The target is a bacterial acetyltransferase, an enzyme of the kind that transfers acetyl groups onto other molecules. The site lies where an exposed beta strand runs beside a helix, and the binder is a nanobody. All structures and outcomes here were computed rather than measured, with binding predicted from a model's assessment of the interface.

Target sequence: MPALGELRSLAWGGADDGARWAAVLPRSLTWVTAHDGARLVGFVNIAWDGGAHAFLLDTTVHPDWQRRGVGTQLVQAGIRATREHAGVEWLHVDFETHLTAFYAACGFTPTAAGLLRLHP

Starting nanobody, numbered sequentially along the chain: QVQLQESGGGLVQPGGSLRLSCAASGFTSGIIRSSWVRQAPGEGREWVSSINHITDTLYYADSVKGRFTIARDNVKNTLYLLMDSLKSDDTAVYYCARLTLRDNVIYISWGQGTQVTVSS

At the start, the binder's CDR3 loop paired backbone to backbone with target Thr33 and His35, and its Ile106 wedged between strand and helix. CDR1 and CDR2 met the helix around target Gln73 and Gln76. Every swap below was made in the nanobody.

The first design combined S29F and N52D. Ser29 in CDR1 had no lasting contact with the target, while Asn52 in CDR2 hydrogen-bonded to target Gln73 and Gln76. Predicted binding was much weaker. Phe29 found no partner, Asp52 only grazed the glutamines, and binder Ile54 came away from target Gln76. Aspartate lacks asparagine's hydrogen-bond donor, which may have mattered.

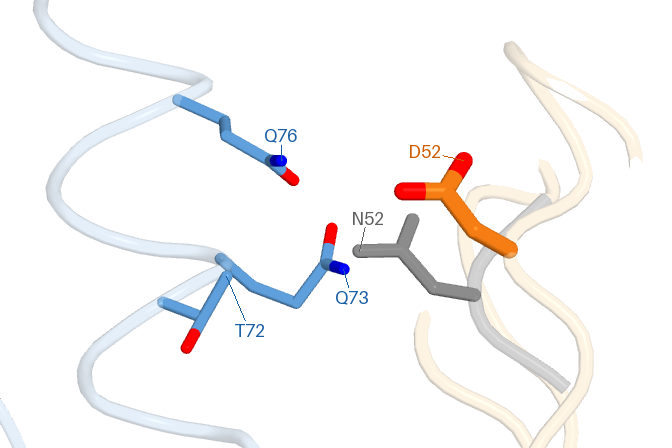
N52D beside target Thr72, Gln73 and Gln76, with the old side chain gray, the new one orange and target residues blue. Each close-up shows one of several predicted models, with close polar atoms joined by dashes; the text follows the consensus of the predictions, so the two can differ.

Next came I32N and N104I. Ile32 in CDR1 rested on target Gln73, and Asn104 in CDR3 hydrogen-bonded to target Thr30 and paired with the backbone of Thr33. The calculation strongly disfavored the pair. No reliable binding pose emerged, so the loss of a greasy contact and a polar one is only a possible cause.

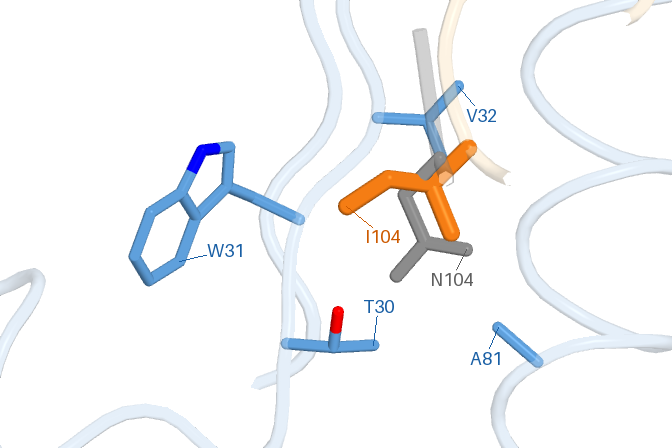
N104I with target Thr30, Trp31, Val32 and Ala81.

N52D and I54N changed two CDR2 residues that both touched target Gln76. This design underperformed the start in silico. Asp52 bonded only to target Gln73, and Asn54 just brushed Gln76 and Arg80. Contacts gained elsewhere apparently did not make up for the looser hold on Gln76.

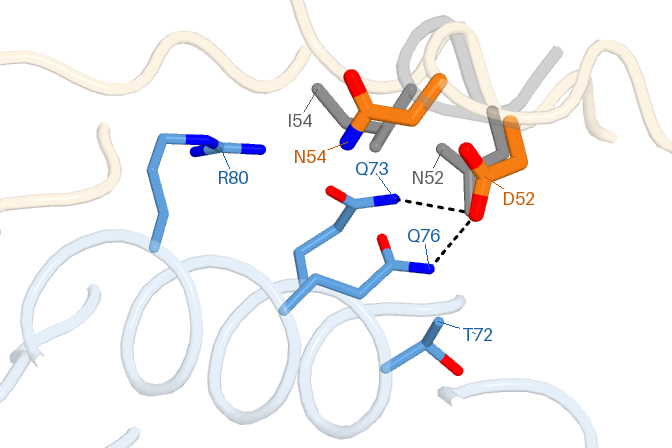
N52D and I54N near target Gln73, Gln76 and Arg80.

Another design joined N52D to Y107R in CDR3, where Tyr107 lightly touched target His35. It was predicted to bind worse. Arg107 made only glancing contact with target His35 and Gly37, likely too little to offset CDR2's lost bond and packing with target Gln76.

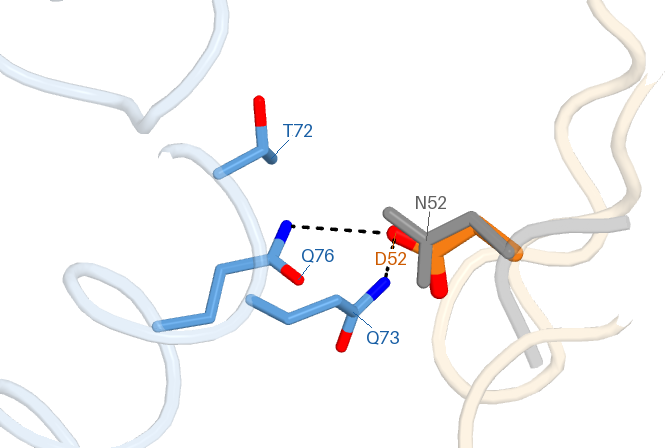
N52D facing target Thr72, Gln73 and Gln76.

T55A and N104S shortened CDR2's Thr55, which skimmed target Gln76, and Asn104, the partner of target Thr30. Predicted binding fell sharply. The nanobody could not be placed with confidence, though one guess is that serine was too short to reach Thr30.

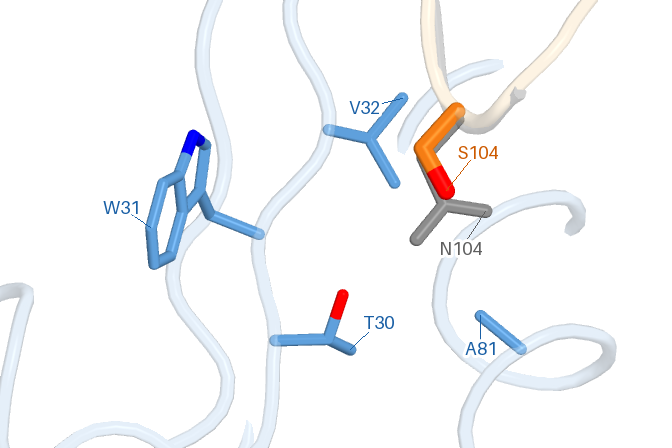
N104S alongside target Thr30, Trp31 and Val32.

N52D was then paired with V105T, which put a hydroxyl on a CDR3 side chain lying against target His35. The result was heavily disfavored by the calculation. With no dependable pose, the contacts could not say why.

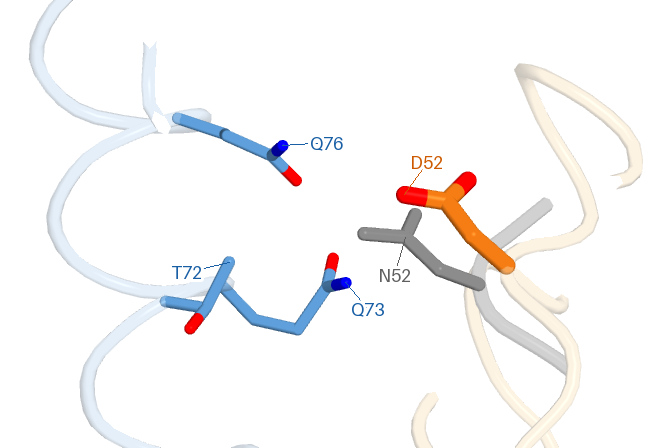
N52D and nearby target residues Thr72, Gln73 and Gln76.

I32L and T55Q reshaped the residue resting on target Gln73 and lengthened the one near target Gln76. Predicted binding was weaker than at the start. Yet Leu32 kept its contact, and Gln55 lay against target Gln76 and bonded to the backbone of target Ala105. The contacts did not explain this result.

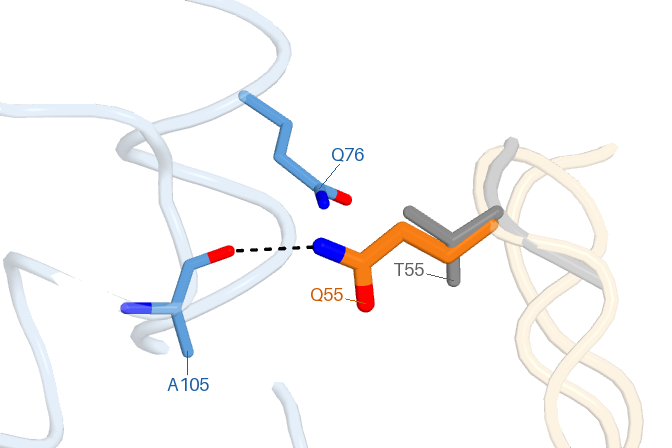
T55Q with target Gln76 and Ala105.

N52D and I54R placed opposite charges at the two CDR2 positions holding target Gln76. In silico, this design underperformed badly. Asp52 retained only the bond to target Gln73, and Arg54 sat close to target Arg80, where the two positive charges probably repelled each other.

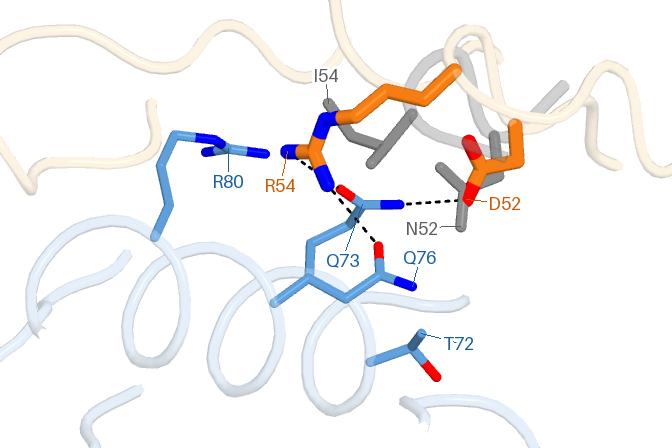
N52D and I54R beside target Gln73, Gln76 and Arg80.

L99M and V105I both fell in CDR3, where Leu99 touched target Gln73 and Val105 touched target His35. The pair was predicted to bind better and became the best design so far. Met99 reached target Val70 as well as Gln73, while Ile105 only grazed target Thr33 and His35. Flexible methionine may have fitted the hydrophobic patch better, though neither swap was tested alone. Both were carried forward.

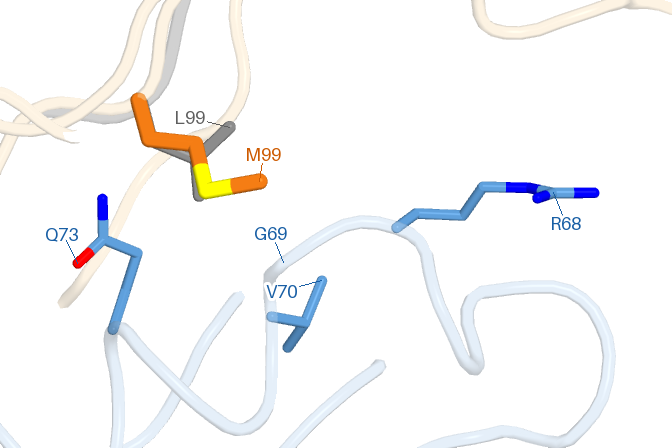
L99M among target Arg68, Gly69, Val70 and Gln73.

On that background came I32L and R33H in CDR1. Ile32 now met target Gln73 through both packing and a backbone hydrogen bond, and Arg33 lay across target Gly69 and Gln73. The calculation disfavored the change. Both new side chains kept the packing, but the backbone bond disappeared, perhaps because the loop shifted.

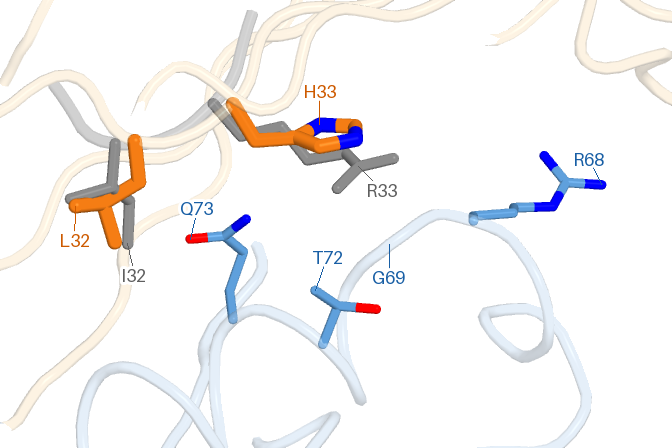
R33H and I32L near target Gly69, Thr72 and Gln73.

I54D and Y107L replaced the isoleucine resting on target Gln76 and the tyrosine skimming target His35. This outperformed the best design so far in silico, and both swaps were kept. Asp54 formed a salt bridge with target Arg80, and Leu107 settled against target His35. A negative charge plausibly suited a spot where arginine had met a like charge and asparagine had made little contact, but the leucine may share the credit.

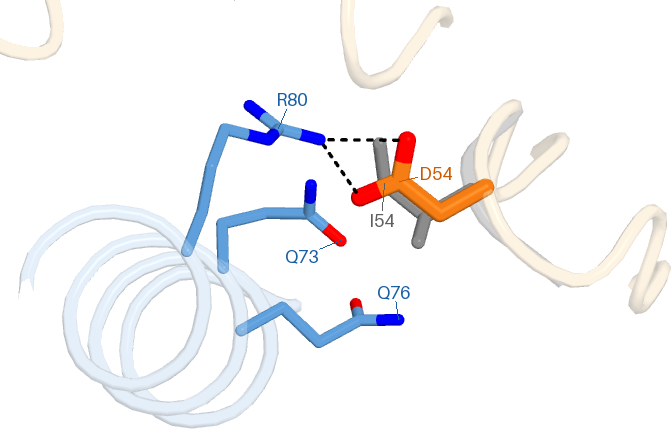
I54D with target Gln73, Gln76 and Arg80.

L101R and I108V followed in CDR3. Leu101 contacted target Ala77 and Arg80, while Ile108 paired with the backbone of target His35 and nestled against His35, Asp36 and Trp65. Predicted binding was far weaker. No trustworthy pose was found, but a positive charge near target Arg80 and a smaller side chain at binder position 108 could each have hurt.

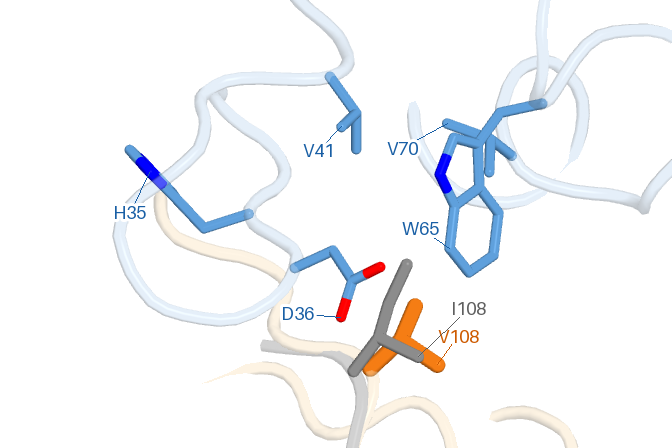
I108V, laid onto the earlier design's pose, with target His35, Asp36 and Trp65.

R33K and L101I preserved charge and hydrophobicity, respectively. Arg33 by now hydrogen-bonded to target Gln73 besides covering it and Gly69, and Leu101 sat on target Ala77 and Arg80. The design was strongly disfavored by the calculation. Lys33 kept only the packing on Gln73, Ile101 scarcely reached Ala77, and binder Ile32 lost its backbone bond. Exact shape seemed to matter at one or both positions.

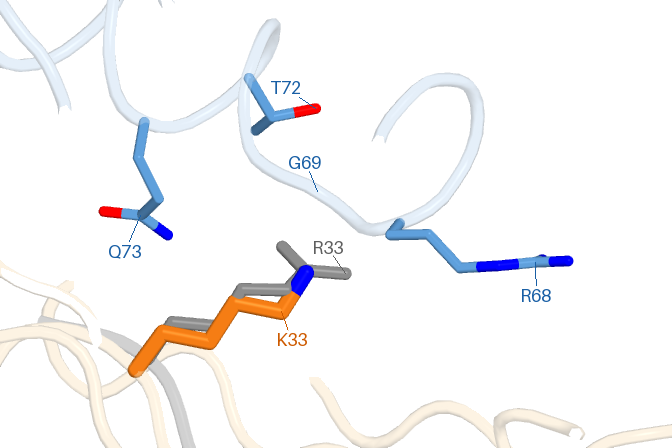
R33K next to target Gly69, Thr72 and Gln73.

D54Y and T55S altered the salt-bridge partner of target Arg80 and its neighbor near target Gln76. This version was predicted to bind much worse. Tyr54 lay on Gln76 and hydrogen-bonded to Arg80, Ser55 had no stable contact, and binder Leu101 slipped off Arg80. A neutral hydrogen bond was probably a poor substitute for the charge pair.

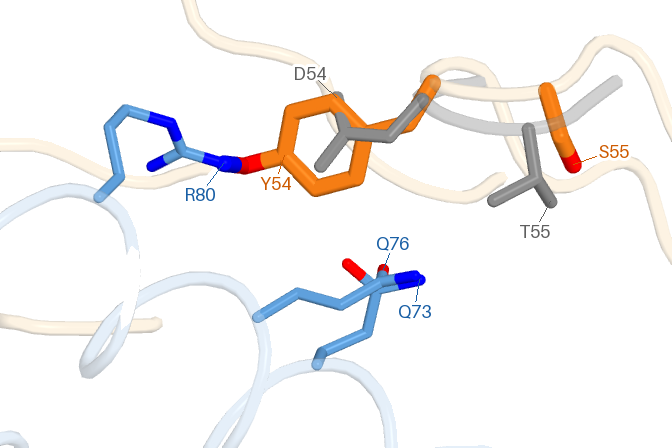
D54Y and T55S facing target Gln73, Gln76 and Arg80.

R33L and T55V put hydrophobic side chains in place of the arginine bonded to target Gln73 and the threonine near target Gln76. They underperformed in silico by a wide margin. Leu33 still covered target Gly69 and Gln73, and Val55 remained peripheral. The missing hydrogen bond may have been costly, as may the packing lost between binder Met99 and target Gln73 and between binder Leu101 and target Arg80.

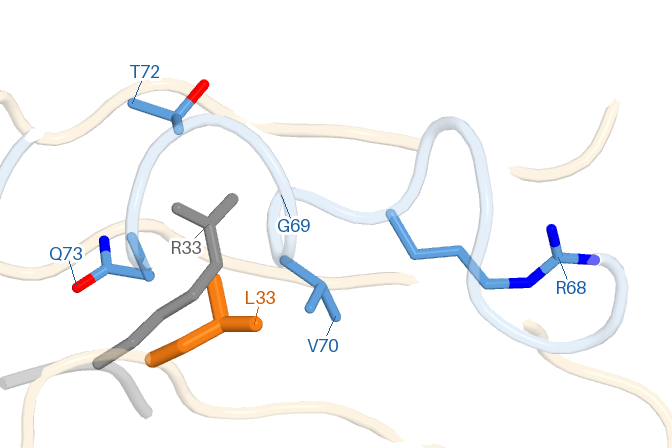
R33L with target Gly69, Val70 and Gln73.

R33T and I108R shortened the side chain spanning target Gly69 and Gln73 and gave a charge to the one against target His35, Asp36 and Trp65. Predicted binding dropped steeply. The pose was too uncertain to read, but threonine may have lacked the reach, and arginine may have fitted isoleucine's niche poorly.

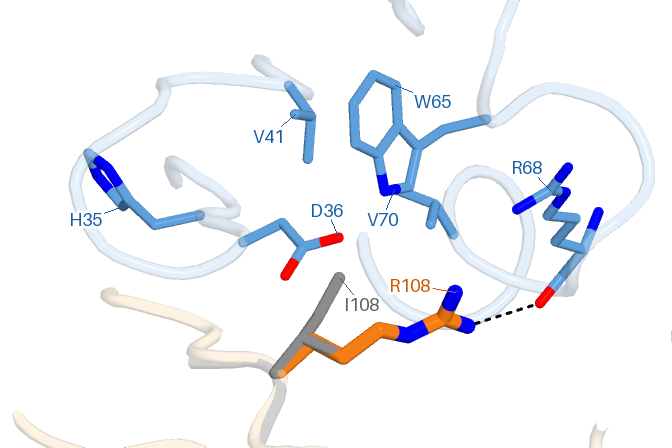
I108R amid target His35, Asp36, Trp65 and Arg68.

The best design overall carried I54D, L99M, V105I and Y107L. It had a confidently modelled interface and was predicted to bind far better than the start.

Final sequence: QVQLQESGGGLVQPGGSLRLSCAASGFTSGIIRSSWVRQAPGEGREWVSSINHDTDTLYYADSVKGRFTIARDNVKNTLYLLMDSLKSDDTAVYYCARMTLRDNIILISWGQGTQVTVSS

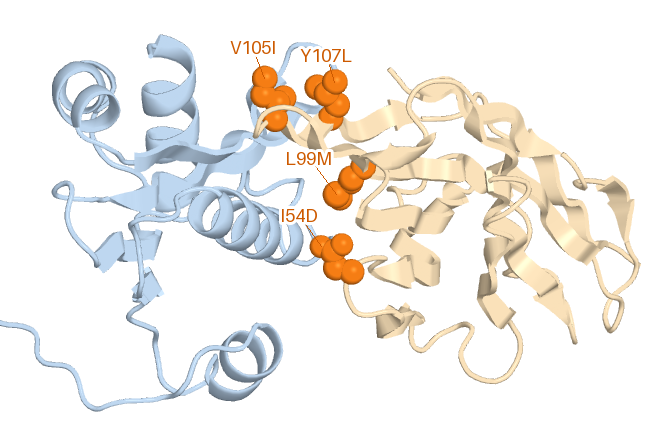
The whole final complex, with the target pale blue, the binder pale orange and side chains that differ from the start as orange spheres.

For this target, the predictions favor a CDR3 that pairs with the exposed strand through the backbones of binder Asn104, Ile106 and Ile108. Hydrophobic side chains surround that pairing: Met99 on target Val70, Leu101 on target Ala77 and Arg80, Leu107 on target His35, and Ile108 on target Trp65, which the binder's framework Trp47 and Trp110 also touch. Along the helix, the predictions favor matched polar partners: binder Arg33, Asn52 and the Ile32 backbone for target Gln73, Asn52 again for target Gln76, and an acidic residue at binder position 54 for target Arg80.

Because the swaps came in pairs, blame for any single one is uncertain. Still, the predictions argue against putting positive charge near target Arg80, placing aspartate at binder position 52, or replacing binder Ile32, Arg33, Leu101, Asn104 or Ile108, even with a similar side chain.